# Mutating a helical minibinder against YcgJ

The target was the bacterial putative methyltransferase YcgJ.

Target sequence: MTKSLSQEHFGARARDYVQSKPHAQGKSLERLTALTEPQSGWQVLDVATGAGHVAYAFAPHVARVWATDITDEMLAIVREQAAERKLPNIRAAHAKAESLPFEDATFDLVTSRIAPHHFDSIADFLSETRRVLKPGGIFALVDNVVPEGAVGDYVNAFERFRDPSHLRAWDMAEWRAAISKAGLSVTHEEEIFKRMEFASWAQRHDANMQRFLRAMLIEATPAVREFLQPAADGSTFRLSEGLFIAKAP

Starting binder sequence: NKKEDDIEIIKYTLKMLKKILKYIEKMLDEEDFDEDDEEDKEFLEEMKKYAEEMIEYLKKKLKKRK

Folding the sequences together gives this model.
Amino acid sequence: MTKSLSQEHFGARARDYVQSKPHAQGKSLERLTALTEPQSGWQVLDVATGAGHVAYAFAPHVARVWATDITDEMLAIVREQAAERKLPNIRAAHAKAESLPFEDATFDLVTSRIAPHHFDSIADFLSETRRVLKPGGIFALVDNVVPEGAVGDYVNAFERFRDPSHLRAWDMAEWRAAISKAGLSVTHEEEIFKRMEFASWAQRHDANMQRFLRAMLIEATPAVREFLQPAADGSTFRLSEGLFIAKAP
Amino acid sequence: NKKEDDIEIIKYTLKMLKKILKYIEKMLDEEDFDEDDEEDKEFLEEMKKYAEEMIEYLKKKLKKRK
């Protein structure tokens, strides 16, 4: 079989997709900075920083931000952006979320935003987060969330077929339980809803795959549609992010 | 009620997974992948594996609800 234009976009967009998740960043980012009330003396760690937007938001208000990621390409972007933005207190470093290269009780604040659903072990990430936080330090988390039960299973399948790096989004109760199990005390949680445009969201896929994804959206059962709230023509739909603030004892 | 809603959701999810799996299997069988296509093939194989695992998971979940 000869390659099609859709097949070329399919492969290339997998890599581009990982690097081009820009748009929900504004609202949850604003909520993170407001709710943590950063202090000028703080040492901050942003785990799986990606393009670095959390680091850029906090750096003007704190003593230092460590921006970590497993991708050298992302770290290079962060270093370039920190220089362009004149934020000399940002340090970029390679790190796996599950094994952080920092000493115990180093940070006043640990953040992770729109990343944990890609991690190999959220439990290990949370354990490492607890370890590197100072007593009384803050953990601030944002990630995609789904409803409990069958609706959540459906939404996870919907997202996974669009994005193969999407392993599984958790529900709010799962996050609350896991954070508490790691020895962190949740002091705030909220859901932040976001409106997605189907065309841009699914553009990497060929016409047949887009047809399957659109069917999953507009032909879903009433309970699923209550969460996804698709427009009648399927041109837009709703997803959710969970935001948690927790403290180390 | 929620129990009947869950069963309906699981059944529809299974229906869509099976359709998508058939499509992926067709792509894998009909495409002549070479070294330049390795990323595309890996992508399709990961989606196939996911669909198979989720089908098994949901079949178990449906069986336990009966």
């Amino acid at each position: 079989m000869t390659k099609s234009l859709s097949q070329e976009h399919f492969g290339a967009r997998a890599r581009d997709y990982v690097q081009s998740k820009p748009h929900a960043q504004g609202k949850s980012l604003e909520r993170l900075t407001a709710l943590t009330e950063p202090q000028s003396g703080w040492q901050v760690l942003d785990v799986a920083t990606g393009a670095g937007h959390v680091a850029y938001a906090f750096a003007p208000h704190v003593a230092r931000v460590w921006a970590t990621d497993i991708t050298d390409e992302m770290l290079a972007i962060v270093r370039e952006q920190a220089a362009e933005r004149k934020l000399p207190n940002i340090r970029a470093a390679h790190a796996k979320a599950e094994s952080l290269p920092f000493e115990d009780a180093t940070f006043d604040l640990v953040t992770s935003r729109i990343a944990p659903h890609h991690f190999d072990s959220i439990a290990d990430f949370l354990s490492e987060t607890r370890r590197v936080l100072k007593p009384g330090g803050i953990f601030a988390l944002v990630d995609n969330v789904v409803p409990e039960g069958a609706v959540g299973d459906y939404v996870n399948a919907f997202e996974r077929f669009r994005d193969p790096s999407h392993l599984r989004a958790w529900d709010m109760a799962e996050w609350r339980a896991a954070i508490s199990k790691a020895g962190l005390s949740v002091t705030h949680e909220e859901e932040i809803f976001k409106r997605m445009e189907f065309a841009s969201w699914a553009q990497r896929h060929d016409a047949n795959m887009q047809r399957f994804l659109r069917a999953m959206l507009i032909e879903a059962t009433p309970a699923v549609r209550e969460f996804l709230q698709p427009a009648a023509d399927g041109s837009t739909f709703r997803l959710s992010e969970g935001l948690f603030i927790a403290k180390a004892p | 009620n929620k129990k009947e809603d869950d069963i309906e959701i699981i059944k529809y999810t299974l229906k869509m997974l099976k359709k998508i799996l058939k499509y992926i299997e067709k792509m894998l069988d009909e495409e002549d992948f070479d070294e330049d296509d390795e990323e595309d093939k890996e992508f399709l194989e990961e989606m196939k594996k996911y669909a198979e695992e989720m089908i098994e998971y949901l079949k178990k979940k449906l069986k336990k609800r009966k």

All structures and outcomes here were computed from models of the complex, not measured.

## The contact with target Asp206

Round 1 introduced Asp29Asn in the binder's first helix and Leu44Tyr in its second, where neither residue had a stable target contact. The design ranked higher and became the parent sequence. Tyr44 hydrogen-bonded to the target's loop residue Asp206, and binder Tyr23 picked up target Met209, while Asn29 made no lasting contact. Tyrosine's reach and hydroxyl may have helped, but the two mutations were not tested separately.

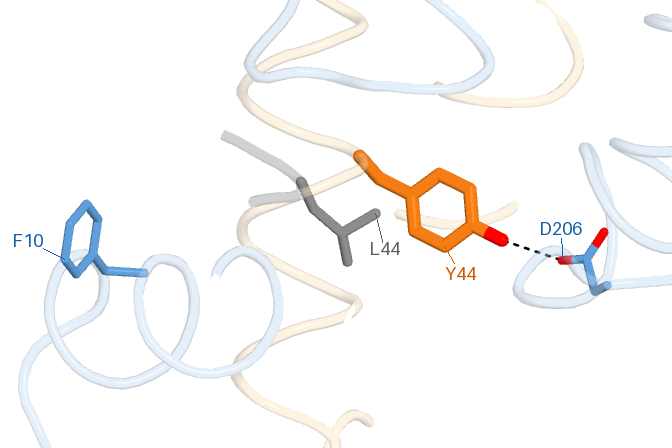
Leu44Tyr with target Phe10 and Asp206, showing the old side chain in gray, the new one in orange and target residues in blue. The close-ups each come from a single predicted structure, whose polar contacts are dashed; the text counts only contacts that most of the models share.

## The first helix around target Tyr154

Round 2 made Thr13Leu, replacing a threonine that rested against target Tyr154. This ranked higher, and Leu13 was carried forward. It reached target Ala157 as well as Tyr154, and binder Tyr57 gained a hydrogen bond to target Asp153. A longer, nonpolar side chain probably filled the space between the ring and the methyl group better.

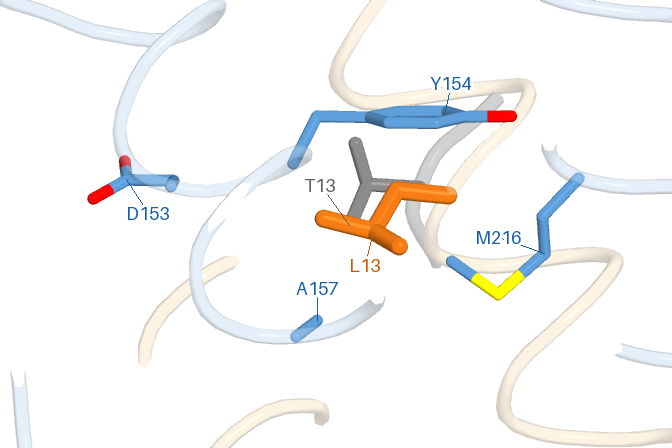
Thr13Leu with target Asp153, Tyr154, Ala157 and Met216.

Round 3 paired Leu13His, at that same site, with Tyr23Ser. Tyr23 had hydrogen-bonded to target Asp206 and touched Asn208, Met209 and Phe212. The pair ranked far lower and was dropped. His13 kept leucine's neighbors, but Ser23 retained only Phe212. A polar ring in a nonpolar site, the lost tyrosine contacts, or both could have been responsible.

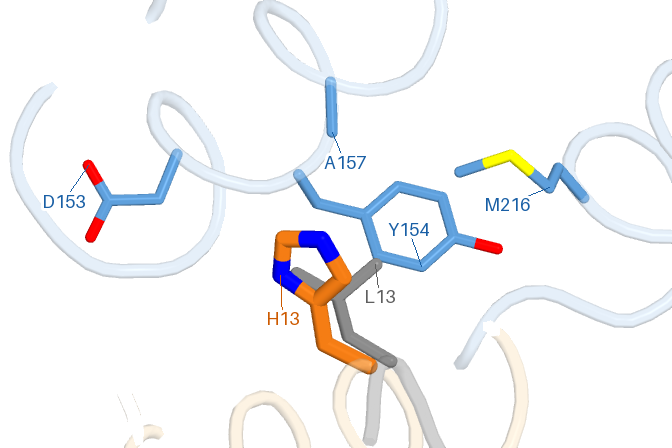
Leu13His with target Asp153, Tyr154, Ala157 and Met216.

Round 4 tested Tyr12Trp. The tyrosine lay against target Tyr154 and Glu219, with hydrogen bonds to Glu219 and the Ala215 backbone. The rank hardly moved, so Tyr12 stayed. Tryptophan added target Thr221 and hydrogen-bonded to Tyr154 and the Glu219 backbone, apparently trading one set of interactions for a comparable one.

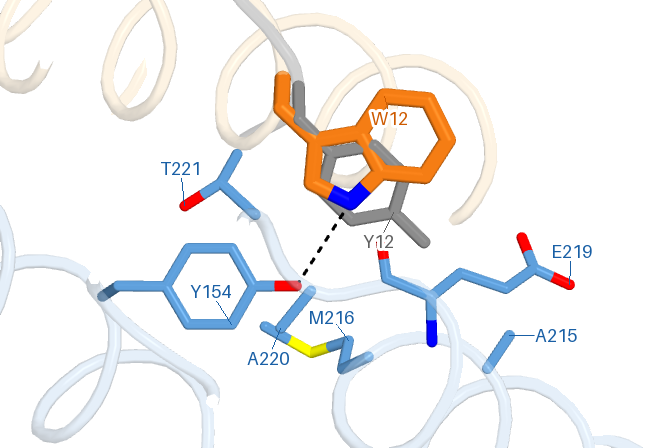
Tyr12Trp with target Tyr154, Ala215, Met216, Glu219, Ala220 and Thr221.

Round 5 combined Ile9Val, Tyr12Thr and Arg65Leu. Ile9 sat among target Ala150, Val151, Tyr154, Thr221 and Val224, Tyr12 held the contacts just described, and Arg65 had no stable partner. The result ranked higher and became the parent sequence. Val9 kept all of isoleucine's neighbors, Thr12 touched only target Thr221, and Leu65 stayed unengaged. Binder Ile10, Leu13 and Met16 gained target Ala150, Asp153 and Glu219, respectively, although binder Tyr23 lost its bond to Asp206. Smaller side chains may have let the helix settle more snugly, but no single mutation could be credited.

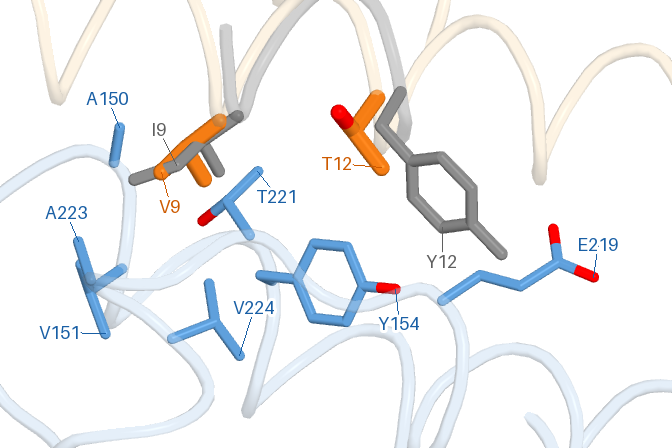
Ile9Val and Tyr12Thr with target Ala150, Val151, Tyr154, Glu219, Thr221, Ala223 and Val224.

Round 6 brought Leu13Ile, Tyr23Phe and Met47Ser. Leu13 touched target Asp153, Tyr154 and Ala157, Tyr23 now hydrogen-bonded to target Asn208, and Met47 covered target Arg160, Phe161 and Pro164. The variant ranked lower and was set aside. Ile13 lost Ala157, Phe23 lost the hydrogen bond, and Ser47 kept only Phe161. The salt bridge from binder Glu46 to target Arg160 also disappeared. Thinner packing on both helices was a plausible cause.

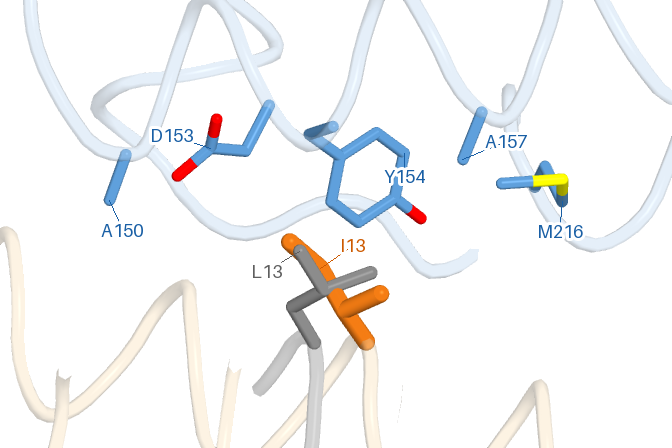
Leu13Ile with target Ala150, Asp153, Tyr154, Ala157 and Met216.

In round 7, Leu13Lys alone replaced the leucine lying against target Asp153, Tyr154 and Ala157. It ranked far below the parent sequence and was discarded. The model could not place the binder reliably, so no contacts could be read. Even with Asp153 nearby, burying a charge here was probably too costly.

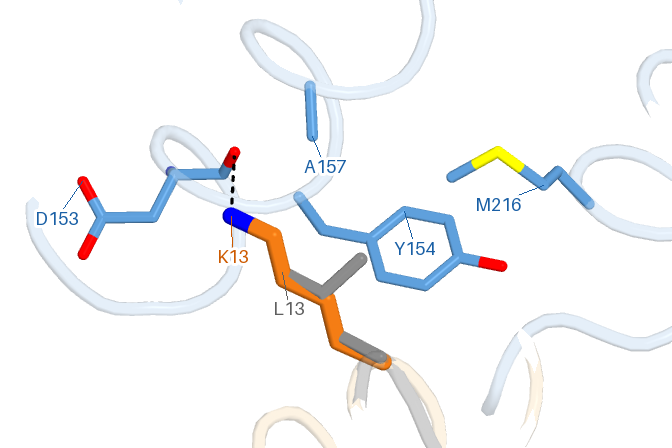
Leu13Lys with target Asp153, Tyr154, Ala157 and Met216.

## The rim and the neighboring hydrophobic patches

Round 8 joined Glu8Asp, at a contact with target Thr221, to Tyr23Phe, at the hydrogen bond to target Asn208. The design ranked level with the parent sequence, which was kept. Both new residues still touched their partners, and binder Tyr44 gained target Met209. The hydroxyl of Tyr23 seemed dispensable, which pointed toward the other mutations in round 6.

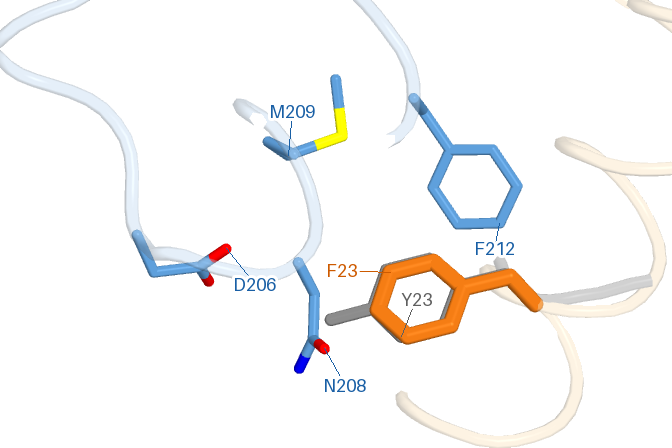
Tyr23Phe with target Asp206, Asn208, Met209 and Phe212.

Round 9 tried Asp6Glu, Glu8Arg and Thr12Asn. Asp6 had touched target Ala150, and the other two target Thr221. With the rank essentially unchanged, none was adopted. Glu6 and Asn12 hydrogen-bonded to the backbones of target Ala150 and Glu219, respectively, while Arg8 only grazed Thr221. Binder Lys15 and Lys19 formed salt bridges to Glu219, but binder Val9 lost Thr221 and Leu13 lost Ala157. The polar gains may have been offset by looser packing.

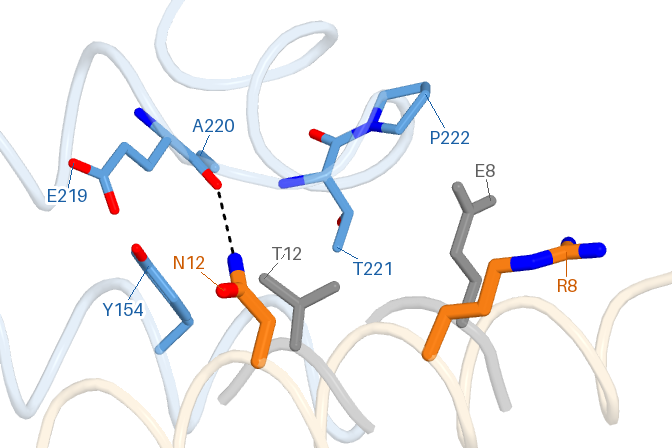
Thr12Asn and Glu8Arg with target Tyr154, Glu219, Ala220, Thr221 and Pro222.

Round 10 made Asp5Ile and Glu46Ser, replacing a residue against target Ala223 and the salt-bridge partner of target Arg160. The pair ranked about the same and was not retained. Ile5 only brushed Ala223, and Ser46 only brushed target Pro164. The lost bridge was evidently worth little, perhaps because water competes for charges at the rim.

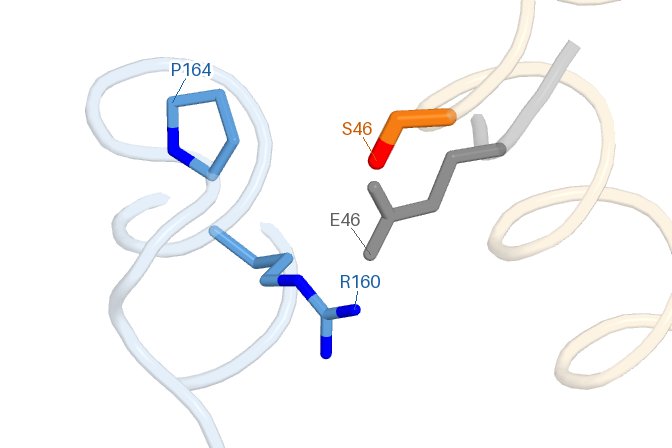
Glu46Ser with target Arg160 and Pro164.

Round 11 combined Asp5Phe, Val9Met and Tyr44His. Asp5 touched target Ala223, Val9 filled the pocket between target Ala150 and Val224, and Tyr44 bonded to target Asp206. The design fell far lower in rank and was abandoned. No dependable binding arrangement emerged. Methionine may have overfilled the pocket, though the other mutations could not be excluded.

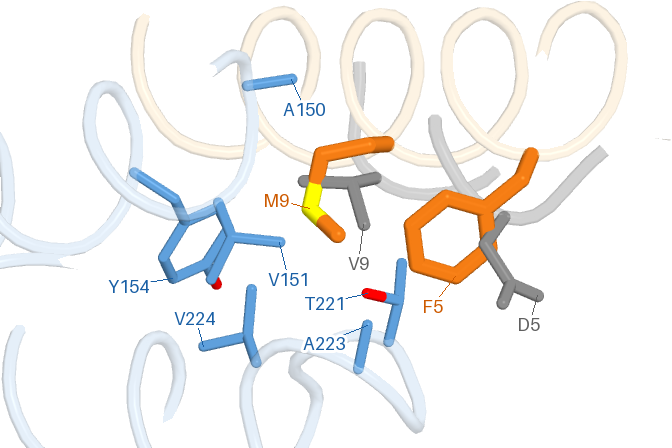
Val9Met and Asp5Phe with target Ala150, Val151, Tyr154, Thr221, Ala223 and Val224.

Round 12 introduced Lys15Ser, Lys19Tyr and Tyr44Lys. Neither original lysine had a persistent target contact, while Tyr44 bonded to target Asp206. The ranking held steady, and the parent sequence remained. Ser15 stayed free, Tyr19 lay against target Phe212, and Lys44 scarcely reached Asp206. Binder Glu42 also came near the like-charged Glu8 of the target. Either the Tyr44 bond was not essential or the new aromatic contact compensated.

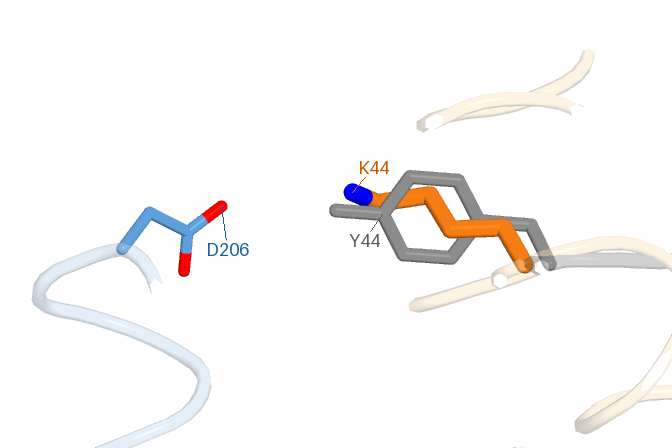
Tyr44Lys with target Asp206.

## Along the first helix, from target Ala223 to Asn208

Round 13 applied Glu8Tyr, Leu13Asn and Met16Ser. Glu8 touched target Thr221, Leu13 occupied its site by target Tyr154, and Met16 lay on target Met216 and Glu219. This ranked far lower and went no further. Tyr8 added target Pro222, but Asn13 kept only Tyr154 and Ser16 only Met216. Putting small polar residues in place of central hydrophobic ones probably weakened the predicted binding.

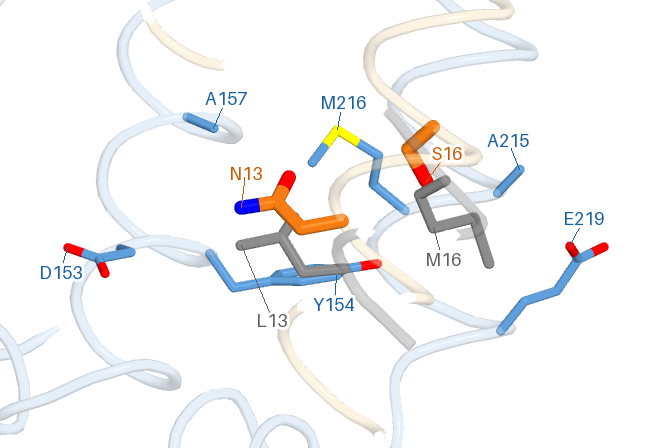
Leu13Asn and Met16Ser with target Asp153, Tyr154, Ala157, Ala215, Met216 and Glu219.

Round 14 tested Glu8Asp, Leu13Phe and Leu58Phe. Glu8 and Leu13 had the same partners as before, and Leu58 just grazed target Asp153. The variant ranked lower, leaving the parent sequence in place. Asp8 kept Thr221, Phe58 rested on Asp153, and Phe13 exchanged Asp153 for target Met216. The binder shifted, and its Val9 lost target Val151. Because Glu8Asp had been tolerated in round 8, the added bulk of one or both rings was the likelier cause.

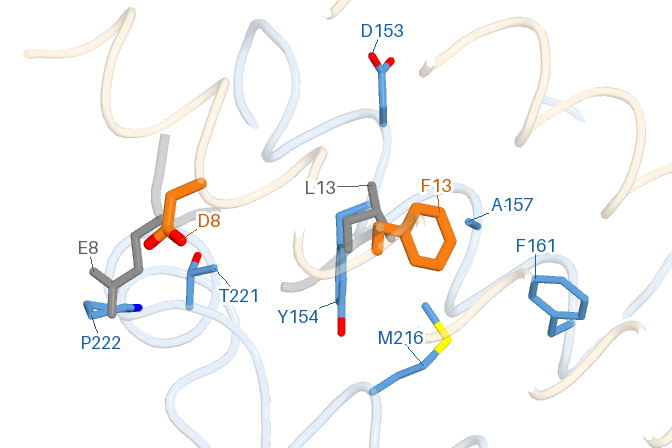
Leu13Phe and Glu8Asp with target Asp153, Tyr154, Ala157, Phe161, Met216, Thr221 and Pro222.

Round 15 made Asp5Glu alone, at the contact with target Ala223. It ranked no differently to speak of, and Asp5 was kept. Glutamate touched the same residue, so the extra length seemed to offer nothing.

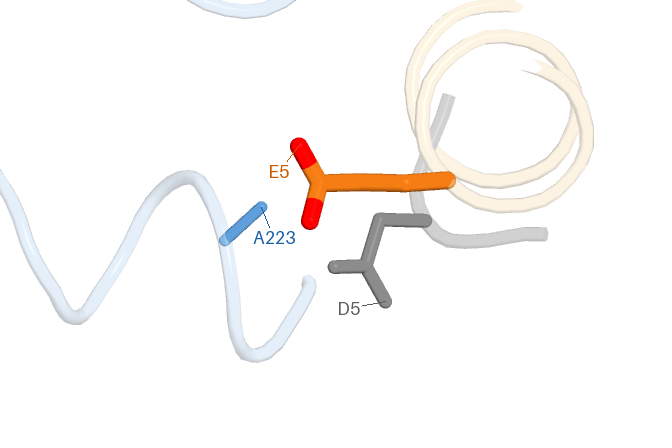
Asp5Glu with target Ala223.

Round 16 combined Val9Ile in the pocket by target Val151, Leu13His beside target Tyr154, and Leu17Phe on target Phe161. It ranked far lower and was rejected. Phe17 added target Ala157, but His13 slid toward Ala150 and Ile9 only skimmed Ala150 and Ala223. Binder residues 5, 6 and 8 lost their contacts. Isoleucine had fitted this pocket in earlier designs, so His13 or Phe17 more likely pried that end of the helix away.

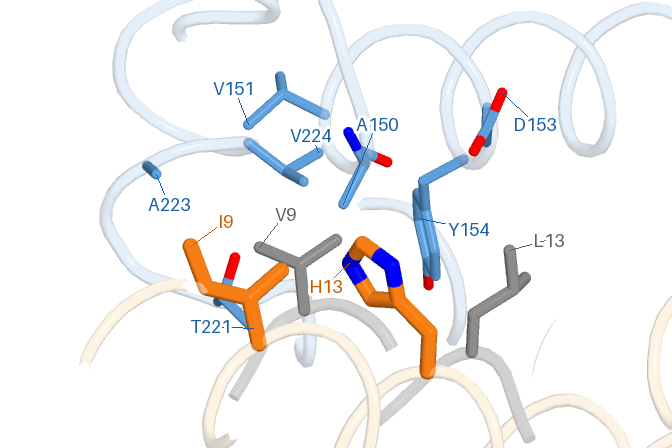
Val9Ile and Leu13His with target Ala150, Val151, Asp153, Tyr154, Thr221, Ala223 and Val224.

Round 17 made Tyr23Lys, Glu46Gln and Ala51Ser. Tyr23 bonded to target Asn208, Glu46 paired with target Arg160, and Ala51 lightly touched target Phe161. The rank was much the same, and the mutations were not kept. Lys23 sat near the like-charged target Arg211, Gln46 grazed target Pro164, and Ser51 resembled alanine in its contact. Binder Met16 gained target Tyr154 and Ala215, which may have balanced the lost polar bonds.

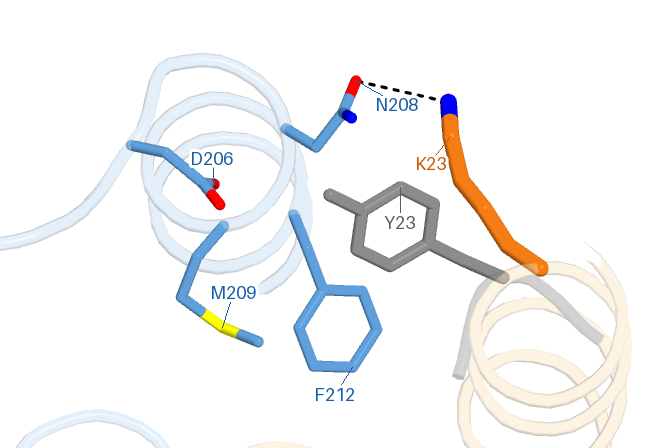
Tyr23Lys with target Asp206, Asn208, Met209 and Phe212.

## The interface as a whole

The best design came from round 5. It carried Ile9Val, Tyr12Thr, Thr13Leu, Asp29Asn, Leu44Tyr and Arg65Leu, ranked far higher than the start, and had a confidently predicted interface.

Final binder sequence: NKKEDDIEVIKTLLKMLKKILKYIEKMLNEEDFDEDDEEDKEFYEEMKKYAEEMIEYLKKKLKKLK

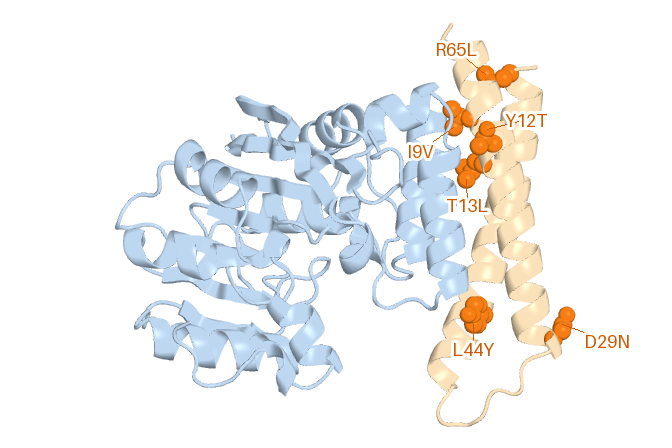
The whole final complex, with the target in pale blue, the binder in pale orange and side chains that differ from the start as orange spheres.

The predictions favor well-fitted nonpolar side chains along the binder's first helix. The clearest preference was leucine at position 13, against target Tyr154 and Ala157. Threonine and lysine ranked lower as single changes, as did every combination carrying histidine, asparagine, isoleucine or phenylalanine there. Position 9 suited a compact branched residue in the pocket by target Val151 and Val224, and position 12 did not need an aromatic ring.

Binder Met16, Leu17 and Ile20 covered target Met216, Phe161 and Phe212. On the second helix, Phe43, Met47 and Tyr50 covered the surface around target Arg160, Phe161 and Pro164, while Tyr57 and Lys61 met target Asp153. These are best left in place, although they were tested only in combinations or not at all.

Tyr44 reached target Asp206 in the best design, but like rim positions 5, 6, 8, 23 and 46, it could be replaced in some combinations without a loss of rank. Extra polar bonds at the rim brought no clear gain. The predictions argue against charge or polarity at position 13 and, less firmly, against added bulk at 9, 13 or 17 and against shrinking 16 or 47 to serine.